Designing a minibinder against actin-related protein 2/3 complex subunit 5

The target is actin-related protein 2/3 complex subunit 5 from Oomycota.

Target sequence: MGEDENSIAEEVQSRNSNVKRLLSERKNEEAVKASLSNPPVSSKNDSMKILNTQSILAAITACNKGEMQRAIESLTLEEEDTLMKYLTKLLATPSQSSLILDWHTKLSVKAGMGCIMRALTDRKTV

Starting binder sequence: MSKLFEELFDKPKDKYDLGSGFAALLADPRGSLEDLKEYKEAVEEFAEEKEDDEELYEVAEKLVNLLDTILNEYADEYEKFKKYLDELNQ

The two are predicted to dock like this:
Amino acid sequence: MGEDENSIAEEVQSRNSNVKRLLSERKNEEAVKASLSNPPVSSKNDSMKILNTQSILAAITACNKGEMQRAIESLTLEEEDTLMKYLTKLLATPSQSSLILDWHTKLSVKAGMGCIMRALTDRKTV
Amino acid sequence: MSKLFEELFDKPKDKYDLGSGFAALLADPRGSLEDLKEYKEAVEEFAEEKEDDEELYEVAEKLVNLLDTILNEYADEYEKFKKYLDELNQ
């Protein structure tokens, strides 16, 4: 495992810690946005990809409906694409389908079908 | 009934099949708008059969709403996406 993998691992772990801190402070909208920064798309370490996916899931699980709406409205185009990749990944697993569909639907309405298409076809996978 | 329907639209068994079935349909270049509409109808039938299961009914209702959004508001984009996805597989 090269130096790039070590840097990615440190960044993923640091982001997970930051997301947990924001959640403990009830800053759920900020936790969602923080979780979307610099996803480990270049990593070959599945454990780090799983950890970052868990950070995303923790942040979106913590949001009530008002926080979800505001978080989605606050996303940049890059953050929308990143979140859609995670929601698509999570939806394909048999877990928490009701929560994931709430987020997927709200994001789809705002960001449109192009966001969905990019998430499914981009080679930089989360 | 086409092979695609048999492969993608076996009657859903539980609420988790609903989410993963939708994801599989989106990823398959053969998943036409007509297939999407038929999947929505299958989800509606499944929800009616399981209406006593509140959690399952809620998941099914959310999926139907999402499918409606794609069918009613993004039909042209969906077809362009499927054409593009099909071209990637050639």

All structures here, and all verdicts on whether a mutation strengthens, weakens or maintains binding, are computed rather than measured.

The starting binder is the first template, the design on which mutations are made and against which they are judged. Round 1 introduces Phe22Ser/Glu58Thr and comes out behind in the prediction. In the template, Phe22 on helix 2 rests against the target's Leu91, while Glu58 on helix 4 grazes the target's Ser98. The variant cannot be placed reliably. A small, polar serine may leave the leucine poorly covered, although either mutation could be responsible.

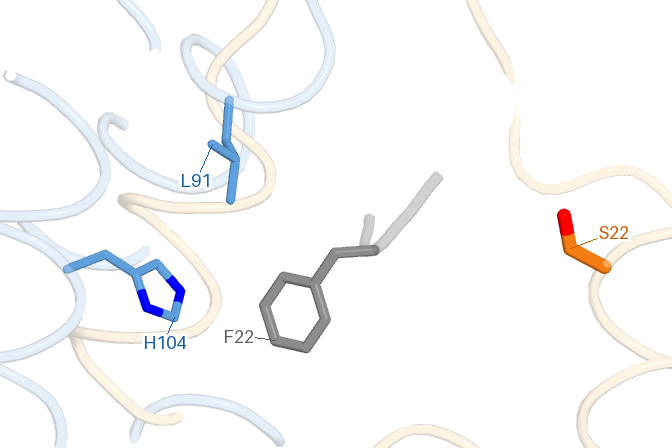
Phe22Ser, overlaid on the template's pose near target Leu91 and His104, with the old side chain gray, the new one orange and target residues blue. These views use one predicted model apiece and draw its polar contacts as dashes; a bond that most other predictions lack is treated as absent in the text.

Round 2, Phe22Leu/Leu26Met/Phe81Tyr, also falls behind in the prediction. Phe22 originally meets target Leu91, Leu26 meets target Leu120, and Phe81 covers target Met117 and Leu120. The replacements are conservative, yet no dependable binding arrangement emerges, which suggests that these nonpolar contacts are sensitive to shape or to an added hydroxyl.

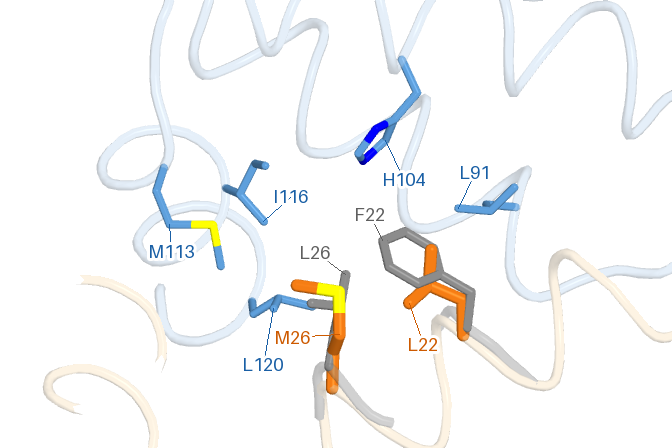
Leu26Met and Phe22Leu with target Leu91, His104, Met113, Ile116 and Leu120.

In round 3, the prediction puts Gly19Val/Ser20Met/Ile70Met behind the template. The original residues make only glancing contact: Gly19 with target Leu91, Ser20 with target Leu91 and Ala92, and Ile70 with target Met113. Enlarging two neighbors on helix 2 might crowd the interface, but the variant's position is too uncertain to tell.

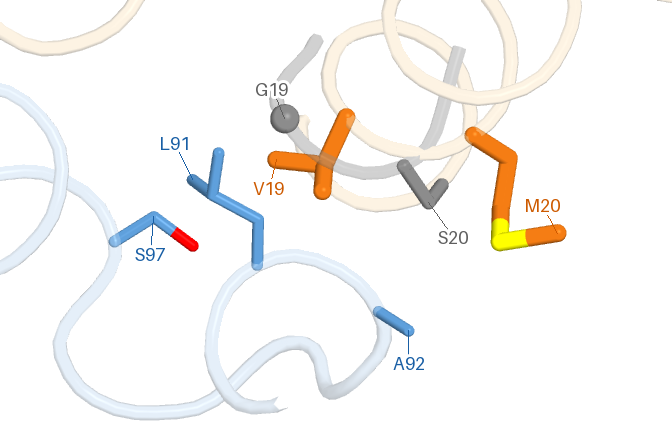
Gly19Val and Ser20Met beside target Leu91, Ala92 and Ser97.

Round 4 tests Phe81Lys alone, and it comes out behind in the prediction. The helix 4 ring that lay against target Met117 and Leu120 gives way to a flexible, charged chain, and the binder finds no clear placement. Lysine is probably a poor partner for these hydrophobic residues, which offer nothing to balance its charge.

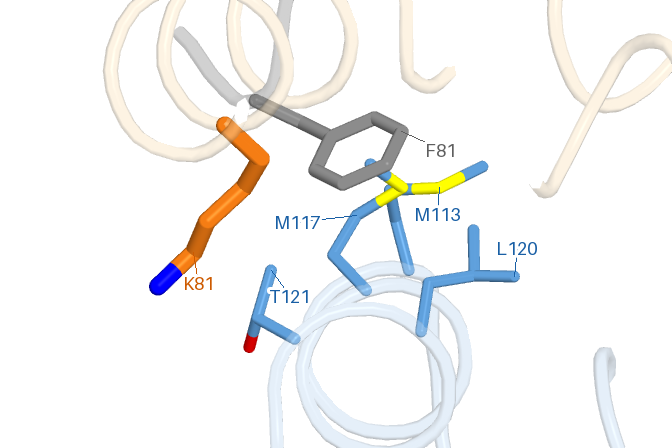
Phe81Lys with target Met113, Met117, Leu120 and Thr121.

Tyr78Lys/Tyr84Val, in round 5, trails the template in the prediction. These helix 4 tyrosines contact target Met113 and Thr121, respectively. Removing both rings plausibly costs packing surface, but the new complex is not modelled reliably and the two effects cannot be separated.

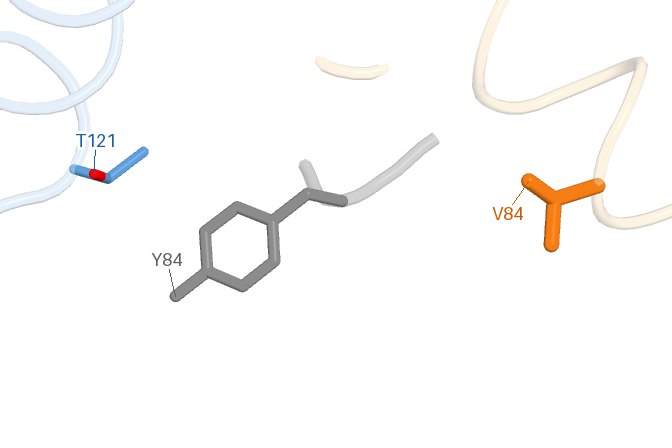
Tyr84Val, overlaid on the template's pose, beside target Thr121.

With Leu26Phe, round 6 ends up behind in the prediction. Leu26 sits against target Leu120, whereas the phenylalanine variant has no well-defined position on the target. Both side chains are hydrophobic, so the likelier difficulty is fitting a larger, rigid ring into the leucine's space.

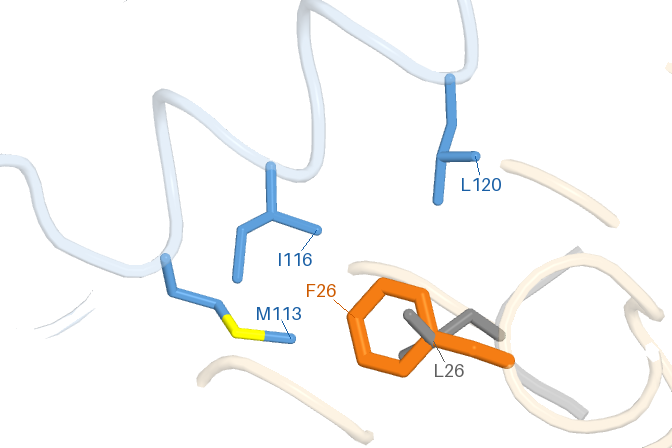
Leu26Phe near target Met113, Ile116 and Leu120.

Round 7 makes Gly19Thr, which comes out ahead in the prediction. Where glycine only brushed target Leu91, threonine forms a hydrogen bond to that residue's backbone and nestles against both it and target Leu101. Having a hydroxyl and a methyl group, threonine seems well matched to a spot where exposed backbone adjoins nonpolar side chains. Hydrogen bonds also appear from binder Glu58 to target Ser98 and from binder Tyr74 to the backbone of target Ser108. This variant becomes the template.

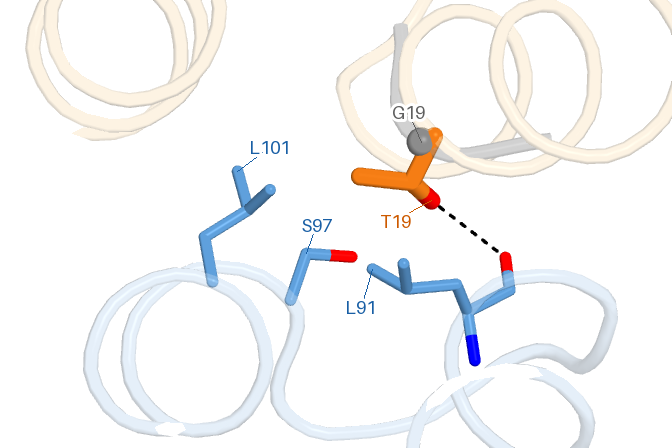
Gly19Thr with target Leu91, Ser97 and Leu101.

In round 8, Glu6Lys lands behind the new template in the prediction. Neither residue at this helix 1 position keeps in contact with the target, although binder Ser20 loses its packing against target Ala92. The charge reversal may act indirectly; the contacts do not show how.

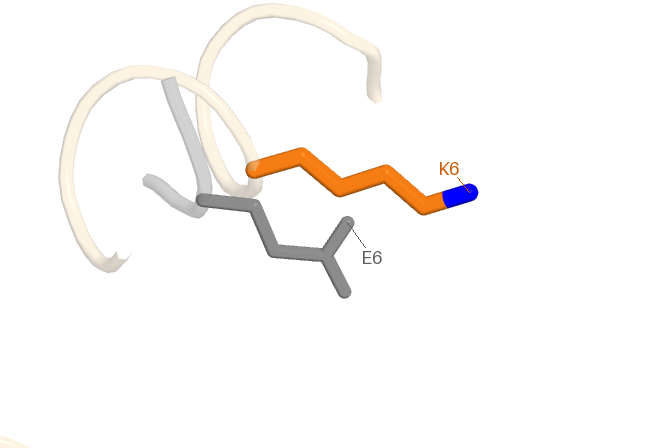
Glu6Lys, with no target residue near enough to be drawn.

Round 9 combines Thr19Tyr/Phe81Trp/Leu88Lys and comes out far behind in the prediction. In the template, Thr19 bonds to the backbone of target Leu91, Phe81 lies across target Met113, Met117 and Leu120, and binder Leu88 meets target Thr121. No trustworthy complex is obtained for the variant. Tyrosine is probably too long to reproduce threonine's hydrogen bond, though the bulkier tryptophan and the charged lysine may also contribute.

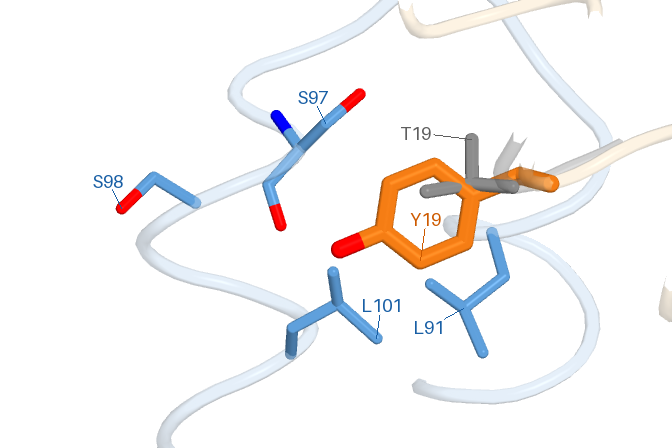
Thr19Tyr, overlaid on the template's pose, with target Leu91, Ser97, Ser98 and Leu101.

The prediction for round 10 leaves Phe22Ser/Val59Leu/Leu66Gln far behind as well. Beforehand, Phe22 touches target Leu91, Val59 touches target Ser97 and Ser98, and Leu66 touches target His104 and Thr105. Afterward, the binder's placement is uncertain. Turning hydrophobic residues polar on both contacting helices is a plausible cause, but no single mutation can be blamed.

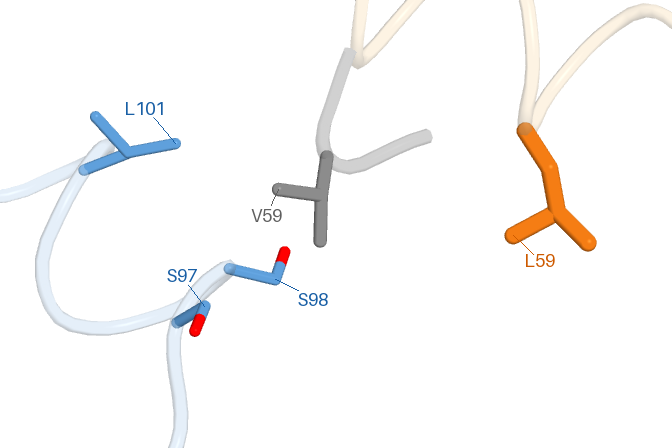
Val59Leu, overlaid on the template's pose, near target Ser97, Ser98 and Leu101.

Round 11, Ala24Lys/Tyr78Phe, finishes behind in the prediction. Binder position 24 has no lasting target contact in either form, and Phe78 keeps the tyrosine's contact with target Met113. The losses occur elsewhere, as binder Ser20 parts from target Ala92 and binder Phe81 from target Leu120. The mutated sites themselves offer no clear explanation.

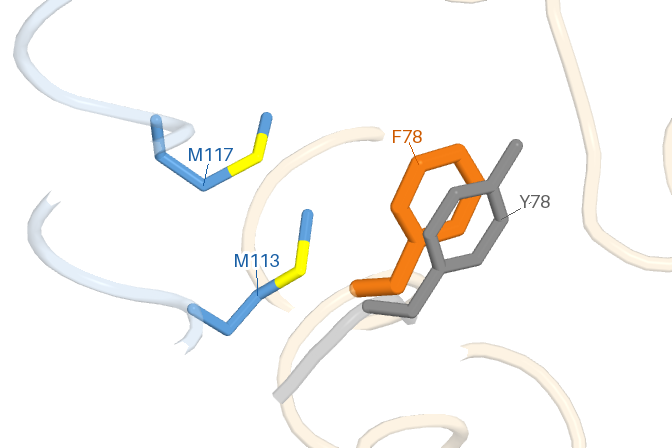
Tyr78Phe beside target Met113 and Met117.

In round 12, Ala23Val/Ala75Gly comes out far ahead in the prediction. Ala23 reached only target Ala92, but the branched valine spans target Thr88, Leu91 and Ala92, apparently filling space that a methyl group left open. Binder Leu26 gains contact with target Leu120 as binder Phe81 loses it. Position 75 makes no consistent target contact before or after, so valine is the likelier contributor, though this round alone cannot establish that. Both mutations enter the template.

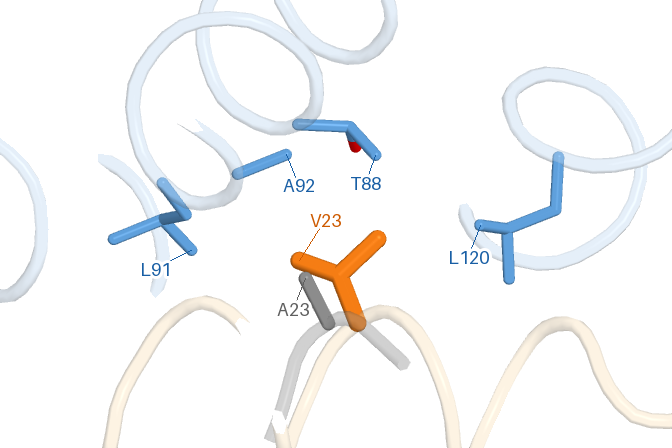
Ala23Val with target Thr88, Leu91, Ala92 and Leu120.

Tyr74Val puts round 13 behind in the prediction. Tyr74, on helix 4, hydrogen-bonds to the backbone of target Ser108 and Val109 and lays its ring over target Gly112 and Met113. Valine retains only the methionine contact. The site appears to reward tyrosine's reach, with a ring to cover the surface left open by glycine and a hydroxyl to engage the backbone.

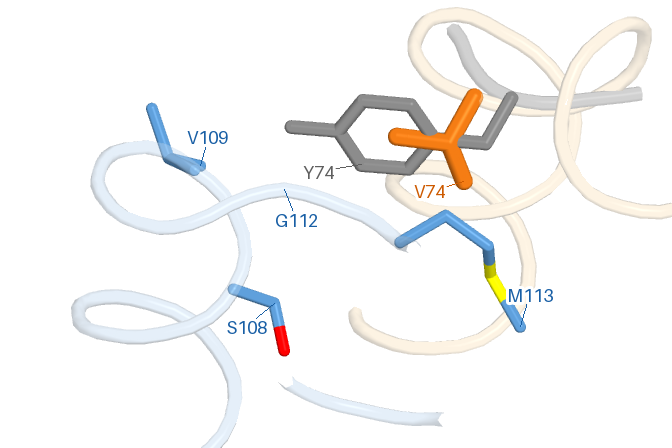
Tyr74Val with target Ser108, Val109, Gly112 and Met113.

Round 14 tries Phe22Thr, and the prediction places it behind the template. Phenylalanine leaned on target Leu91, while threonine holds no stable contact. Nearby, binder Ser20 loses its backbone hydrogen bond with target Leu91 and its contact with target Ala92, and binder Leu26 leaves target Leu120. New contacts from binder Ile70 and Lys82 to target Met113 and Met117, respectively, evidently do not compensate. The ring may help seat helix 2 as a whole, consistent with the earlier serine and leucine variants.

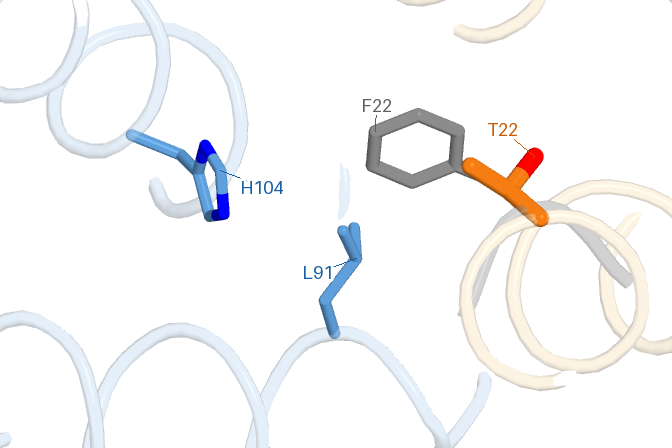
Phe22Thr beside target Leu91 and His104.

The reversion Val23Ala, in round 15, drops far behind in the prediction. Valine's packing against target Thr88, Leu91 and Ala92 shrinks to a faint touch on Ala92. Because binder Gly75 stays in place, this comparison isolates position 23 and supports valine as the main source of the gain in round 12.

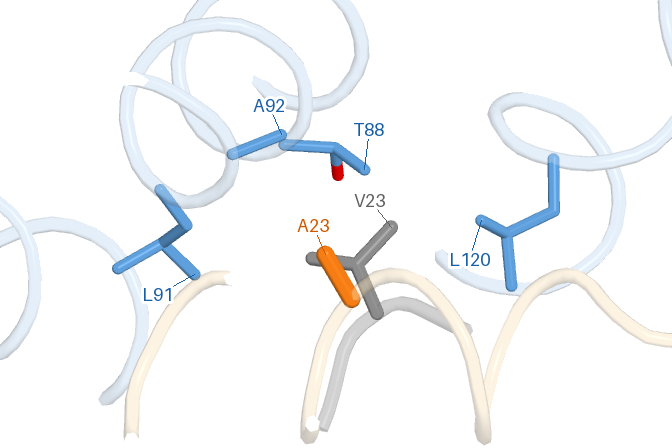
Val23Ala with target Thr88, Leu91, Ala92 and Leu120.

Round 16 brings Tyr39Phe/Ala42Ile/Thr69Ile, which moves ahead in the prediction. Positions 39 and 42, on helix 3, have no persistent target contact in either design. Ile69 skims target Thr105 and Val109 just as threonine did, and binder Leu66 loses its contact with Thr105. The interface therefore does not explain the gain. All three mutations add hydrophobic character and might improve the binder's own packing; they are carried forward together.

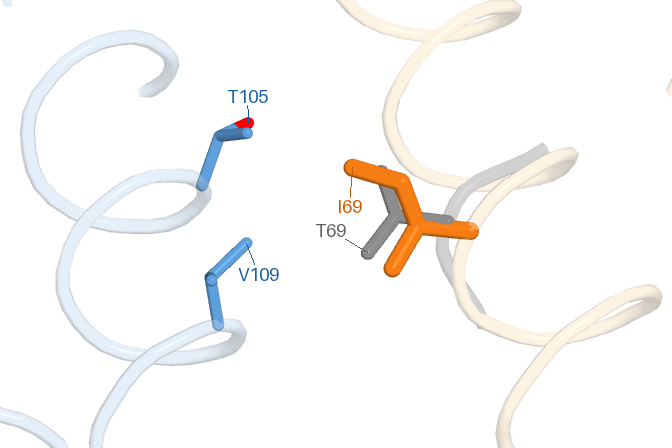
Thr69Ile near target Thr105 and Val109.

In round 17, Glu58Gln comes out about level in the prediction. Glutamate's hydrogen bond to target Ser98 becomes a marginal contact, and binder Tyr16 loses its bond to the backbone of target Ser95. These bonds seem to add little, perhaps because water can satisfy the same groups. The template keeps Glu58.

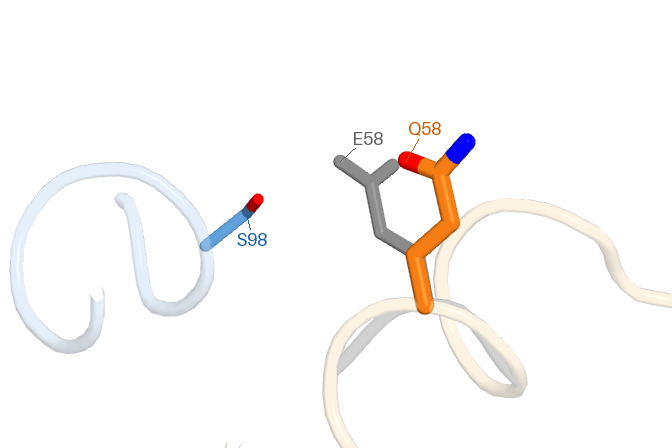
Glu58Gln beside target Ser98.

Round 18, Leu8Ile/Tyr78Phe, roughly ties with the template in the prediction and is not adopted. Neither residue at binder position 8 engages the target steadily, and Phe78 again preserves the contact with target Met113. The hydroxyl of Tyr78 thus looks dispensable here. This hints that Ala24Lys caused the setback in round 11, although the template has changed since then.

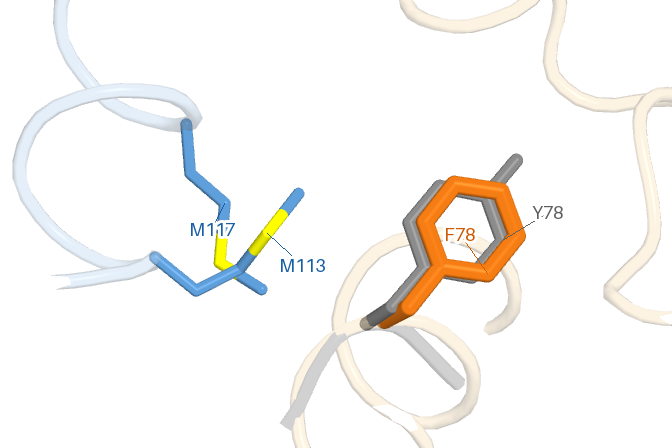
Tyr78Phe with target Met113 and Met117.

In round 19, Val23Phe/Ala27Ile/Leu66Ile comes out far behind in the prediction. Phe23 keeps target Thr88 and Leu91 but exchanges Ala92 for Leu120. Ile27 presses on that same leucine, which alanine scarcely reached, and Ile66 adds target Leu101 and Thr105 to the existing His104 contact. However, binder Tyr16 loses its hydrogen bond and packing with target Ser95, and binder Thr19 loses its packing with target Leu91. The added bulk may shift helix 2 out of position, so extra local contacts need not mean a better fit.

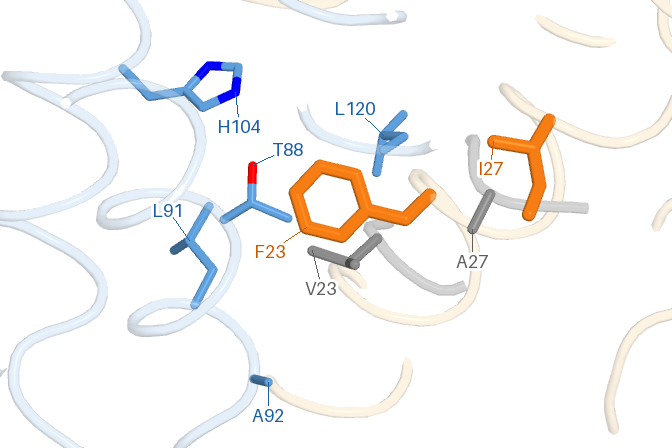
Val23Phe and Ala27Ile with target Thr88, Leu91, Ala92, His104 and Leu120.

The best design is the template from round 16, carrying Gly19Thr/Ala23Val/Tyr39Phe/Ala42Ile/Thr69Ile/Ala75Gly. It comes out far ahead of the starting binder in the prediction, and its interface is modelled with confidence.

Final binder sequence: MSKLFEELFDKPKDKYDLTSGFVALLADPRGSLEDLKEFKEIVEEFAEEKEDDEELYEVAEKLVNLLDIILNEYGDEYEKFKKYLDELNQ

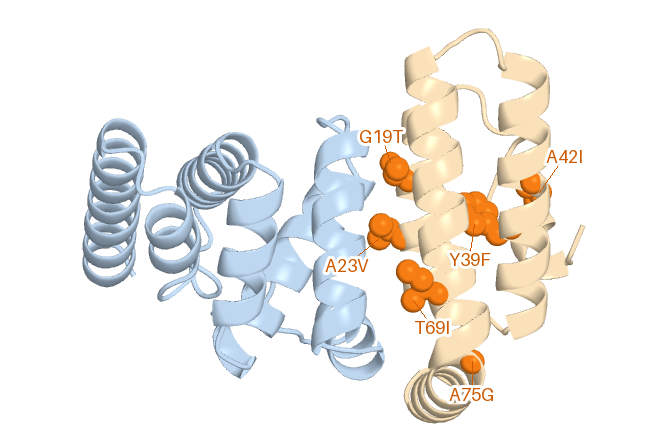
The final complex, with the target pale blue, the binder pale orange and side chains that differ from the start shown as orange spheres.

Against this target, the predictions favor a closely fitted, largely hydrophobic face built from binder helices 2 and 4. On helix 2, they favor a compact hydrogen-bonding residue, threonine, at position 19 for the backbone of target Leu91, and phenylalanine at 22 against target Leu91 and His104. Position 23 has the clearest preference, for a small branched valine spanning target Thr88, Leu91 and Ala92. At 26, leucine suits target Leu120 better than phenylalanine does.

On helix 4, the predictions favor tyrosine at 74, reaching the backbone of target Ser108 and Val109, and aromatic rings at 78 and 81 against target Met113 and Met117. Binder Val59, Leu63 and Leu66 line the target between Ser97 and His104, and binder Lys62 forms a salt bridge with target Asp102, though none of these is tested alone. The changes to avoid are shrinking binder positions 22, 23 or 74, placing lysine at 81 and, less certainly because other mutations accompany them, putting large rings at 19 or 23.